# A minibinder for a Bacillus Bro-N domain-containing protein

The target is a Bro-N domain-containing protein from Bacillus.

Target sequence: MYNEYRIKEVGKPTIYLADRGMKRHITDPDTYNRIFKNQDGILTFRSLYTIQNGRSIDQDMRLVRFEKGSELYFLDKDATGKPMKRWITSLSILNKYVFHTKWRVLQNS

Starting binder: MKPLDDMDAQELIERNEEIAEMVRARDPNARRETRRLARAVRRFLKRAKRRGRGQDAYEAKLLLILLRAFLDRIKERQ

This is the structural model for those sequences.
Amino acid sequence: MYNEYRIKEVGKPTIYLADRGMKRHITDPDTYNRIFKNQDGILTFRSLYTIQNGRSIDQDMRLVRFEKGSELYFLDKDATGKPMKRWITSLSILNKYVFHTKWRVLQNS
Amino acid sequence: MKPLDDMDAQELIERNEEIAEMVRARDPNARRETRRLARAVRRFLKRAKRRGRGQDAYEAKLLLILLRAFLDRIKERQ
């Protein structure tokens, strides 16, 4: 299981994020570069056909914290497209996503 | 478990993950263990800065941010 790794197929340019048993297409280079520092640590496979597709990672996904909070989140969407936030609690996870994006500060409601 | 002050960066990261699970599960020892790790990480950061270990210092600073969030979450749940 390769969850939280970036994965790709040999000879193809498409990069995915492995997440909860699915492969999630990272839709464009700007999205990739906003979330990940570089291409180090991408796992390459002969085929990813057997891994189910999940929701793509696009311009709506980003790393955030709230103005009056200390918690770090990845803004995401659930299977139905509803906004959700995933609390980031592990440096191992942060290192796999690799930050050089600024944390967007969101105003508390 | 080996003393926290003898841990390297990877071992401290692994301890962070163990404590994160305690926080999610509302383990009654989560606050104490978070504070113990935070103190050890602050000492590790000091050593890393003295030794010119930039990557270790950077990771220690990130760990402290995560551990602060644990303490805030535990307090909020009260």

All structures and binding outcomes here are computed predictions, not measurements.

## Around target T89 and L91

The first candidate changes the starting binder by N16Y/E59Y. N16, in helix 1, hydrogen-bonds to the backbone of target T89 and L91, while E59, in helix 3, rests against L91. The predicted verdict is improved binding, and this candidate becomes the parent, the design on which further changes are made.

Y16 keeps only the T89 bond, and Y59 grazes target L91 and N95. Binder Y58 gains hydrogen bonds to target K37 and N95, and binder L62 reaches N95, while binder E17 and V23 lose contacts. Removing a charge beside hydrophobic L91 may help, but neither change is tested alone.

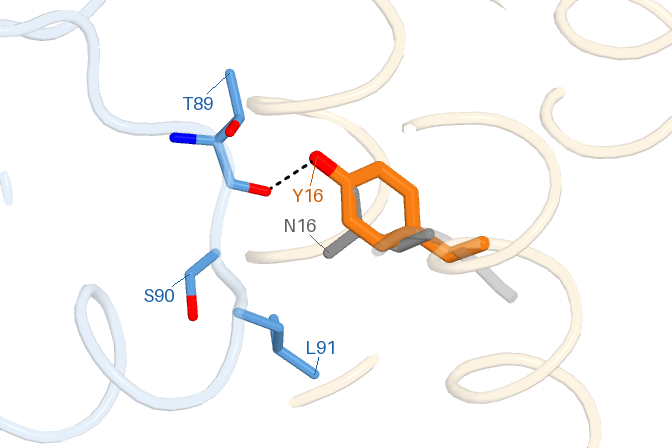
N16Y beside target T89, S90 and L91, with the old side chain gray, the new one orange and target residues blue. Dashes in these pictures mark polar contacts in a single prediction; some don't hold up in repeat predictions, and the text doesn't count them.

## The target's G69–Y73 stretch and N95

R73K alters a helix 3 arginine that forms a salt bridge with target E71 and lies against target W87. When it is modeled, the complex is greatly destabilized. Lysine still touches both residues but loses the salt bridge, which suggests that positive charge needs arginine's reach and geometry here.

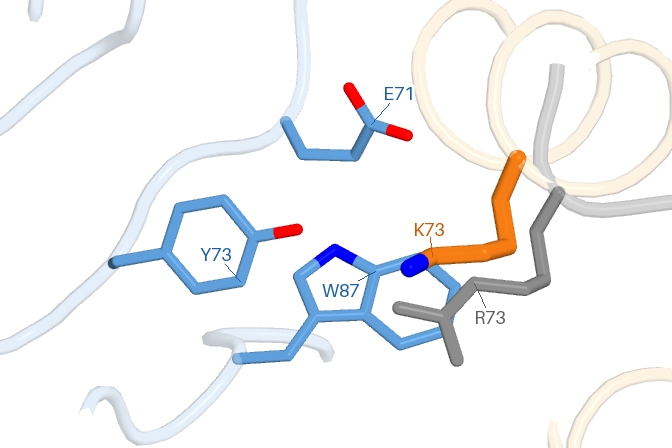
R73K with target E71, Y73 and W87.

Y59Q/D72E replaces the tyrosine grazing target L91 and N95, and a helix 3 aspartate hydrogen-bonded to target S70. Carrying both, the binder is predicted to bind better, and it becomes the new parent.

Q59 hydrogen-bonds to target N95, while binder Y58 and L62 lose their newly gained contacts. The longer E72 touches target G69 and bonds to both the side chain and backbone of S70, despite the like charge of target E71 nearby. Either improved polar fit could explain the gain.

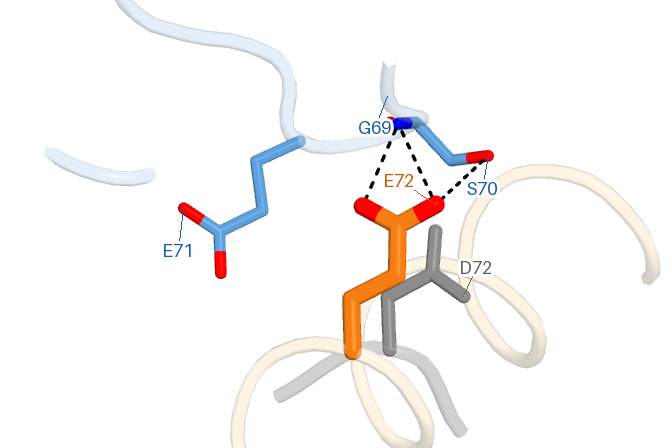
D72E with target G69, S70 and E71.

R73W replaces the arginine, which in this parent hydrogen-bonds to target Y73 as well as engaging E71 and W87. The computed verdict is sharply reduced binding. No reliable binding arrangement emerges, so new contacts cannot be read. Tryptophan offers a broad face but cannot form the salt bridge.

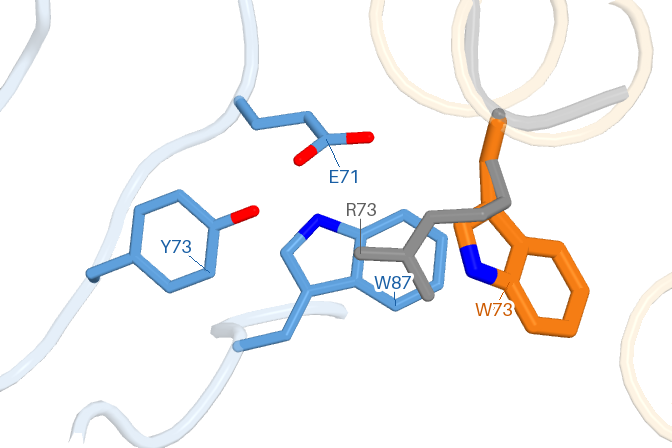
R73W laid onto the parent's pose, with target E71, Y73 and W87.

R73I puts a branched hydrocarbon in place of the same contacts with target E71, Y73 and W87. In the model, the complex is severely destabilized, and the binder's placement is uncertain. Isoleucine is probably too short and nonpolar to serve these partners.

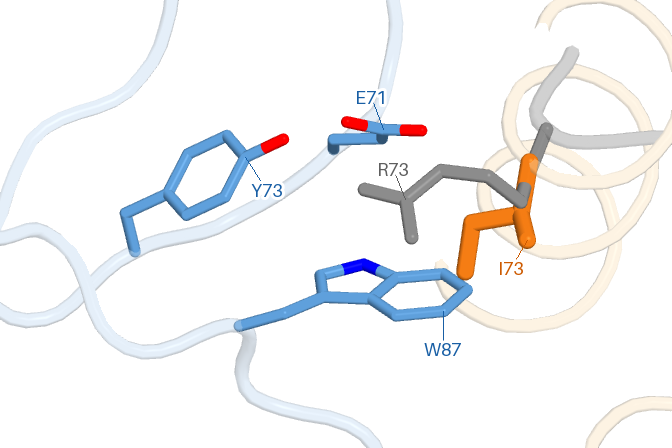
R73I laid onto the parent's pose, with target E71, Y73 and W87.

## Helix 3 from target S70 to L91

L63Y/R68L changes a leucine touching target L91 and an arginine lying against target S70. With this pair, the binder is expected to bind far worse than the parent, and it has no dependable pose. Tyrosine may crowd L91, or leucine may suit the polar serine poorly.

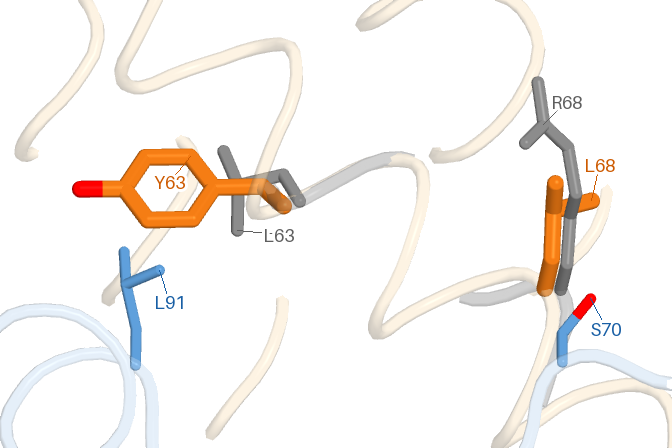
L63Y/R68L laid onto the parent's pose, with target S70 and L91.

A69G/R73P changes an alanine nestled against target S70 and E71, along with the arginine that pairs with E71. The verdict is a steep fall in predicted binding, with the complex left unresolved. Glycine and proline both tend to destabilize helices, so damage to helix 3 may compound the loss of arginine.

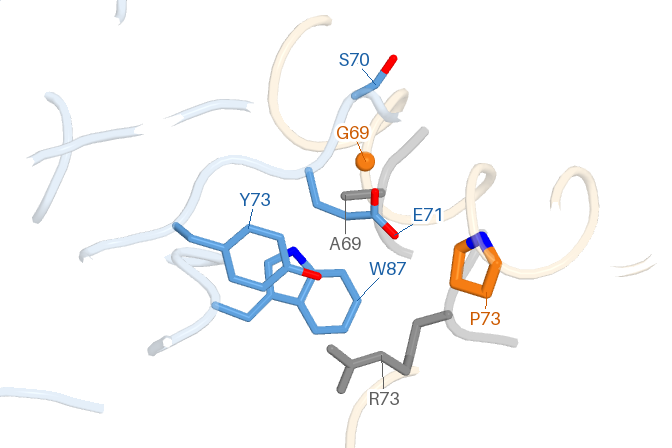
A69G/R73P with target S70, E71, Y73 and W87.

Q59A/L63V shortens the glutamine bonded to target N95 and a leucine touching target L91. When these changes are modeled, the complex is much less stable and its geometry doubtful. Alanine cannot make the side-chain bond and valine may fall short of L91, though their effects cannot be separated.

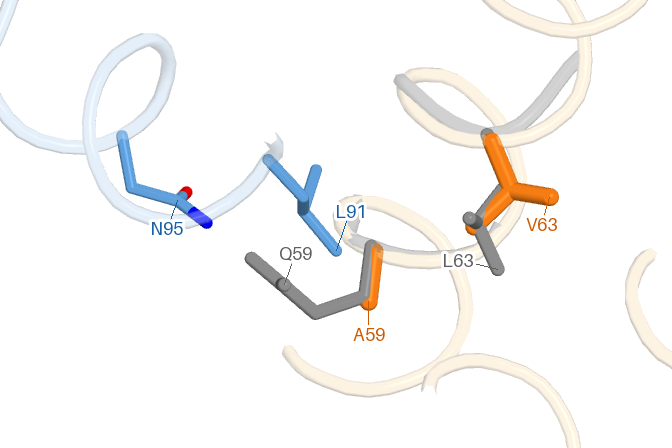
Q59A/L63V laid onto the parent's pose, with target L91 and N95.

I13F/L66Y changes I13 in helix 1, which touches target L91, and L66 in helix 3, which meets target T89, L91 and L94. Carrying these rings, the binder is predicted to bind much more weakly than the parent. No trustworthy pose results, perhaps because one or both overfill a space suited to aliphatic side chains.

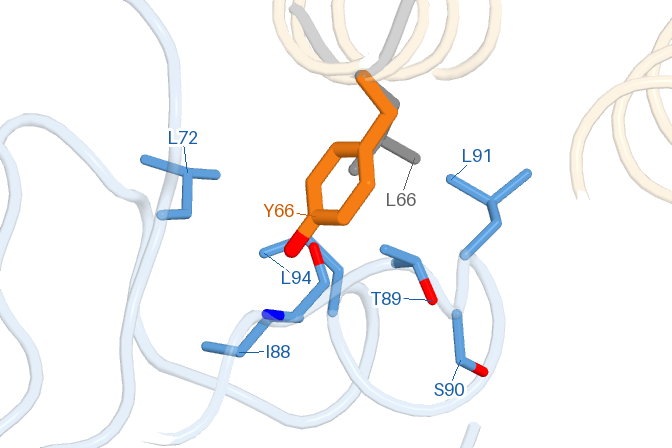
L66Y laid onto the parent's pose, with target L72, I88, T89, S90, L91 and L94.

## Helices 1 and 3 at the target's leucines and loops

I13P changes only the isoleucine against target L91. The predicted verdict is greatly reduced binding, without a well-defined complex. Proline lacks a backbone amide hydrogen and may distort helix 1 while also giving up hydrophobic contact.

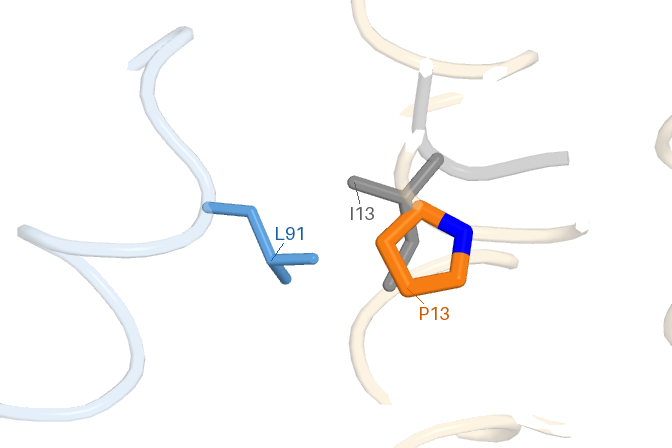
I13P beside target L91.

E72I replaces the glutamate that touches target G69 and hydrogen-bonds to S70. When it is modeled, the complex is strongly destabilized, and the docking becomes unreliable. Isoleucine removes the like charge near target E71, but the S70 bonds, available to aspartate or glutamate, seem to matter more.

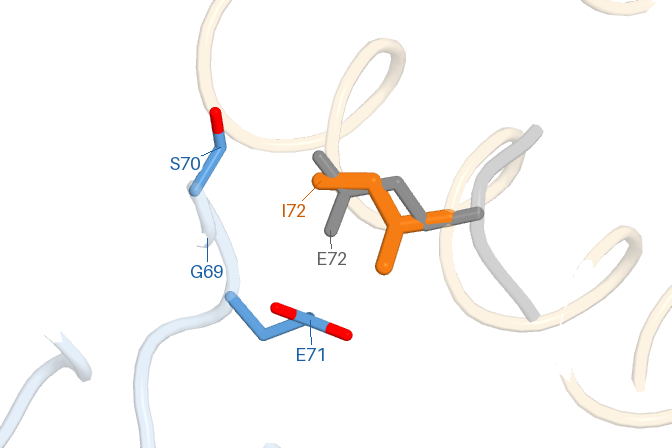
E72I with target G69, S70 and E71.

I13M/L62R changes two neighbors of target L91, of which L62 also touches target L94. With both, the binder is expected to bind far worse than the parent and finds no convincing position. A charge among leucines is a plausible cause, although the more flexible methionine may contribute.

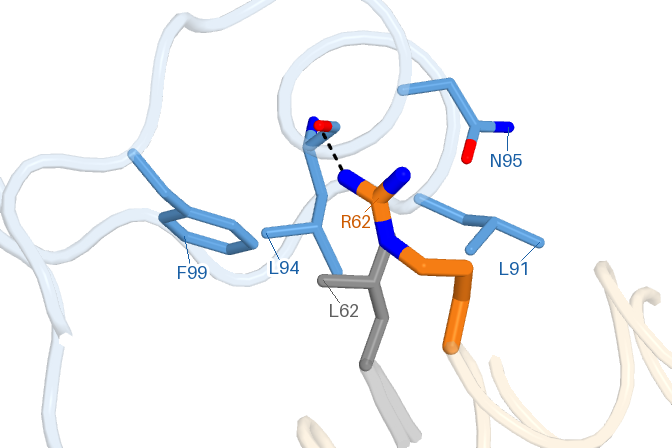
L62R with target L91, L94, N95 and F99.

Y16R/R73K replaces the tyrosine bonded to the backbone of target T89 and the arginine engaging target E71, Y73 and W87. The computed verdict is much weaker binding, with no clear pose. R73K was very costly alone in an earlier parent, so this result says little about R16.

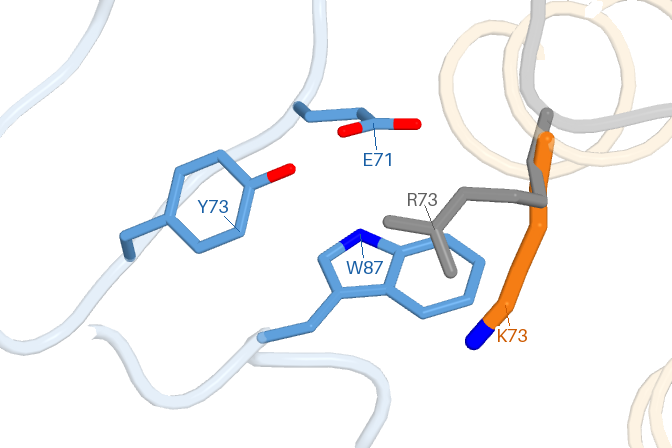
R73K laid onto the parent's pose, with target E71, Y73 and W87.

R68Y changes only the arginine lying against target S70. In the model, the complex is heavily destabilized and its arrangement uncertain. That modest contact does not explain so large a loss, although leucine here also belonged to a poorly scoring pair.

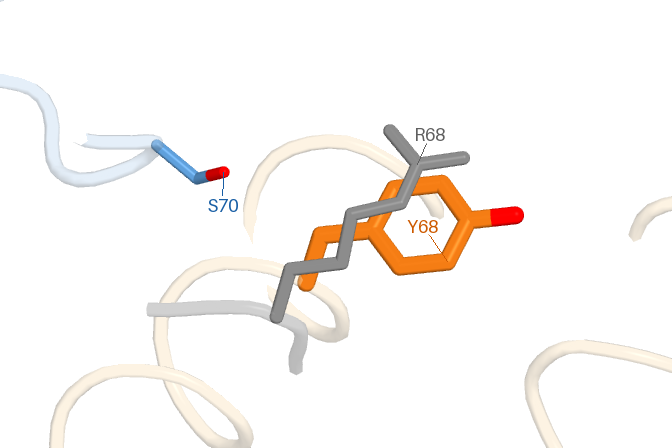
R68Y beside target S70.

## The edge formed by target W87 to S92

F70L/R73Y changes a helix 3 phenylalanine covering target W87 and T89, together with the arginine paired with target E71. Carrying them, the binder is predicted to bind far less well than the parent and cannot be placed reliably. Losing arginine could suffice, so the effect of L70 remains unknown.

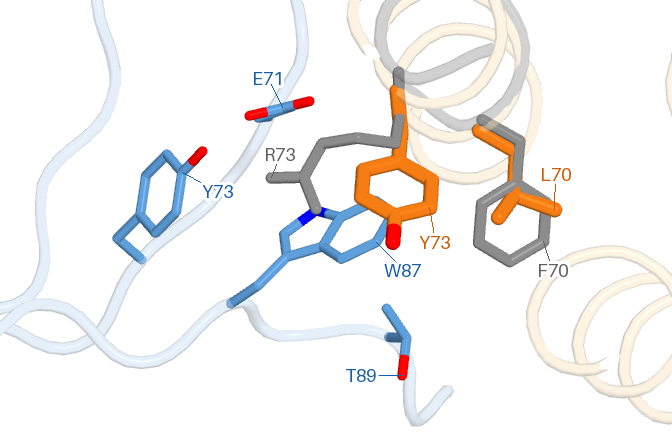
F70L/R73Y laid onto the parent's pose, with target E71, Y73, W87 and T89.

Y16E replaces the tyrosine hydrogen-bonded to the backbone of target T89. The predicted verdict is improved binding, and this candidate becomes the parent.

E16 bonds to the backbone of target L91 instead. Binder E17 regains hydrogen bonds with target S90 and S92, while binder I65 loses touch with target L72. A carboxylate is a good acceptor for a backbone amide, and removing the ring may let E17 settle. The starting N16 allowed similar bonds, which hints that the first candidate's gain came from position 59.

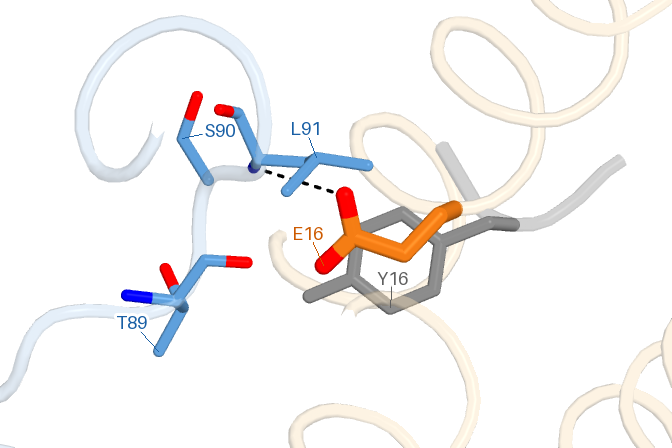
Y16E with target T89, S90 and L91.

R24A/I65F changes a helix 1 arginine that hydrogen-bonds to target T89 and the backbone of W87, and a helix 3 isoleucine touching target H100. When the pair is modeled, the complex is greatly destabilized.

A24 makes no persistent target contact, and F65 lies against target S70 and L72. Binder E17, Y58 and L66 also lose contacts, with the target's S92 backbone, F99 and T89 respectively. The missing arginine bonds are a likely cause, but the new ring may also shift helix 3.

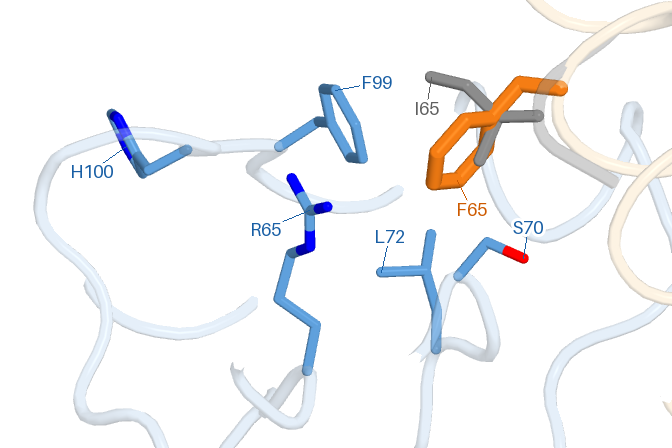
I65F with target R65, S70, L72, F99 and H100.

## What the target asks of a binder

The best design is the Y16E candidate, which differs from the start by N16E/E59Q/D72E. It is predicted to bind far better than the start, with a confidently modeled interface.

Final binder: MKPLDDMDAQELIEREEEIAEMVRARDPNARRETRRLARAVRRFLKRAKRRGRGQDAYQAKLLLILLRAFLERIKERQ

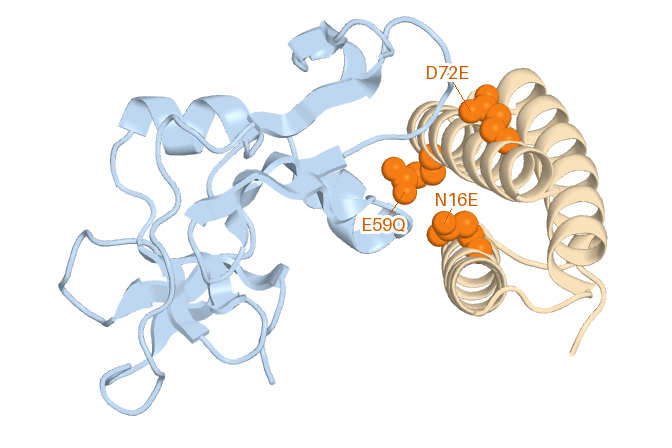
The final complex, with the target pale blue, the binder pale orange and side chains that differ from the start as orange spheres.

The predictions favor aliphatic side chains at binder positions 13, 62, 63 and 66, gathered around target L91, with F70 covering target W87 and T89. Much of this evidence comes from paired changes, so it supports the cluster more firmly than any one member.

Around this core, they favor polar groups that reach specific partners. Binder E16 meets the target's L91 backbone, E17 meets S90 and S92, R24 meets T89 and the W87 backbone, Q59 meets N95, and E72 meets S70. The clearest preference is for arginine at binder position 73, which engages target E71, Y73 and W87 and for which even lysine is a poor substitute. R68 also appears worth keeping, for less obvious reasons.

The predictions disfavor proline in the contact helices and a hydrophobic residue at binder position 72. More tentatively, they disfavor added bulk or charge at the cluster's aliphatic positions and the trimming of side chains that supply hydrogen bonds.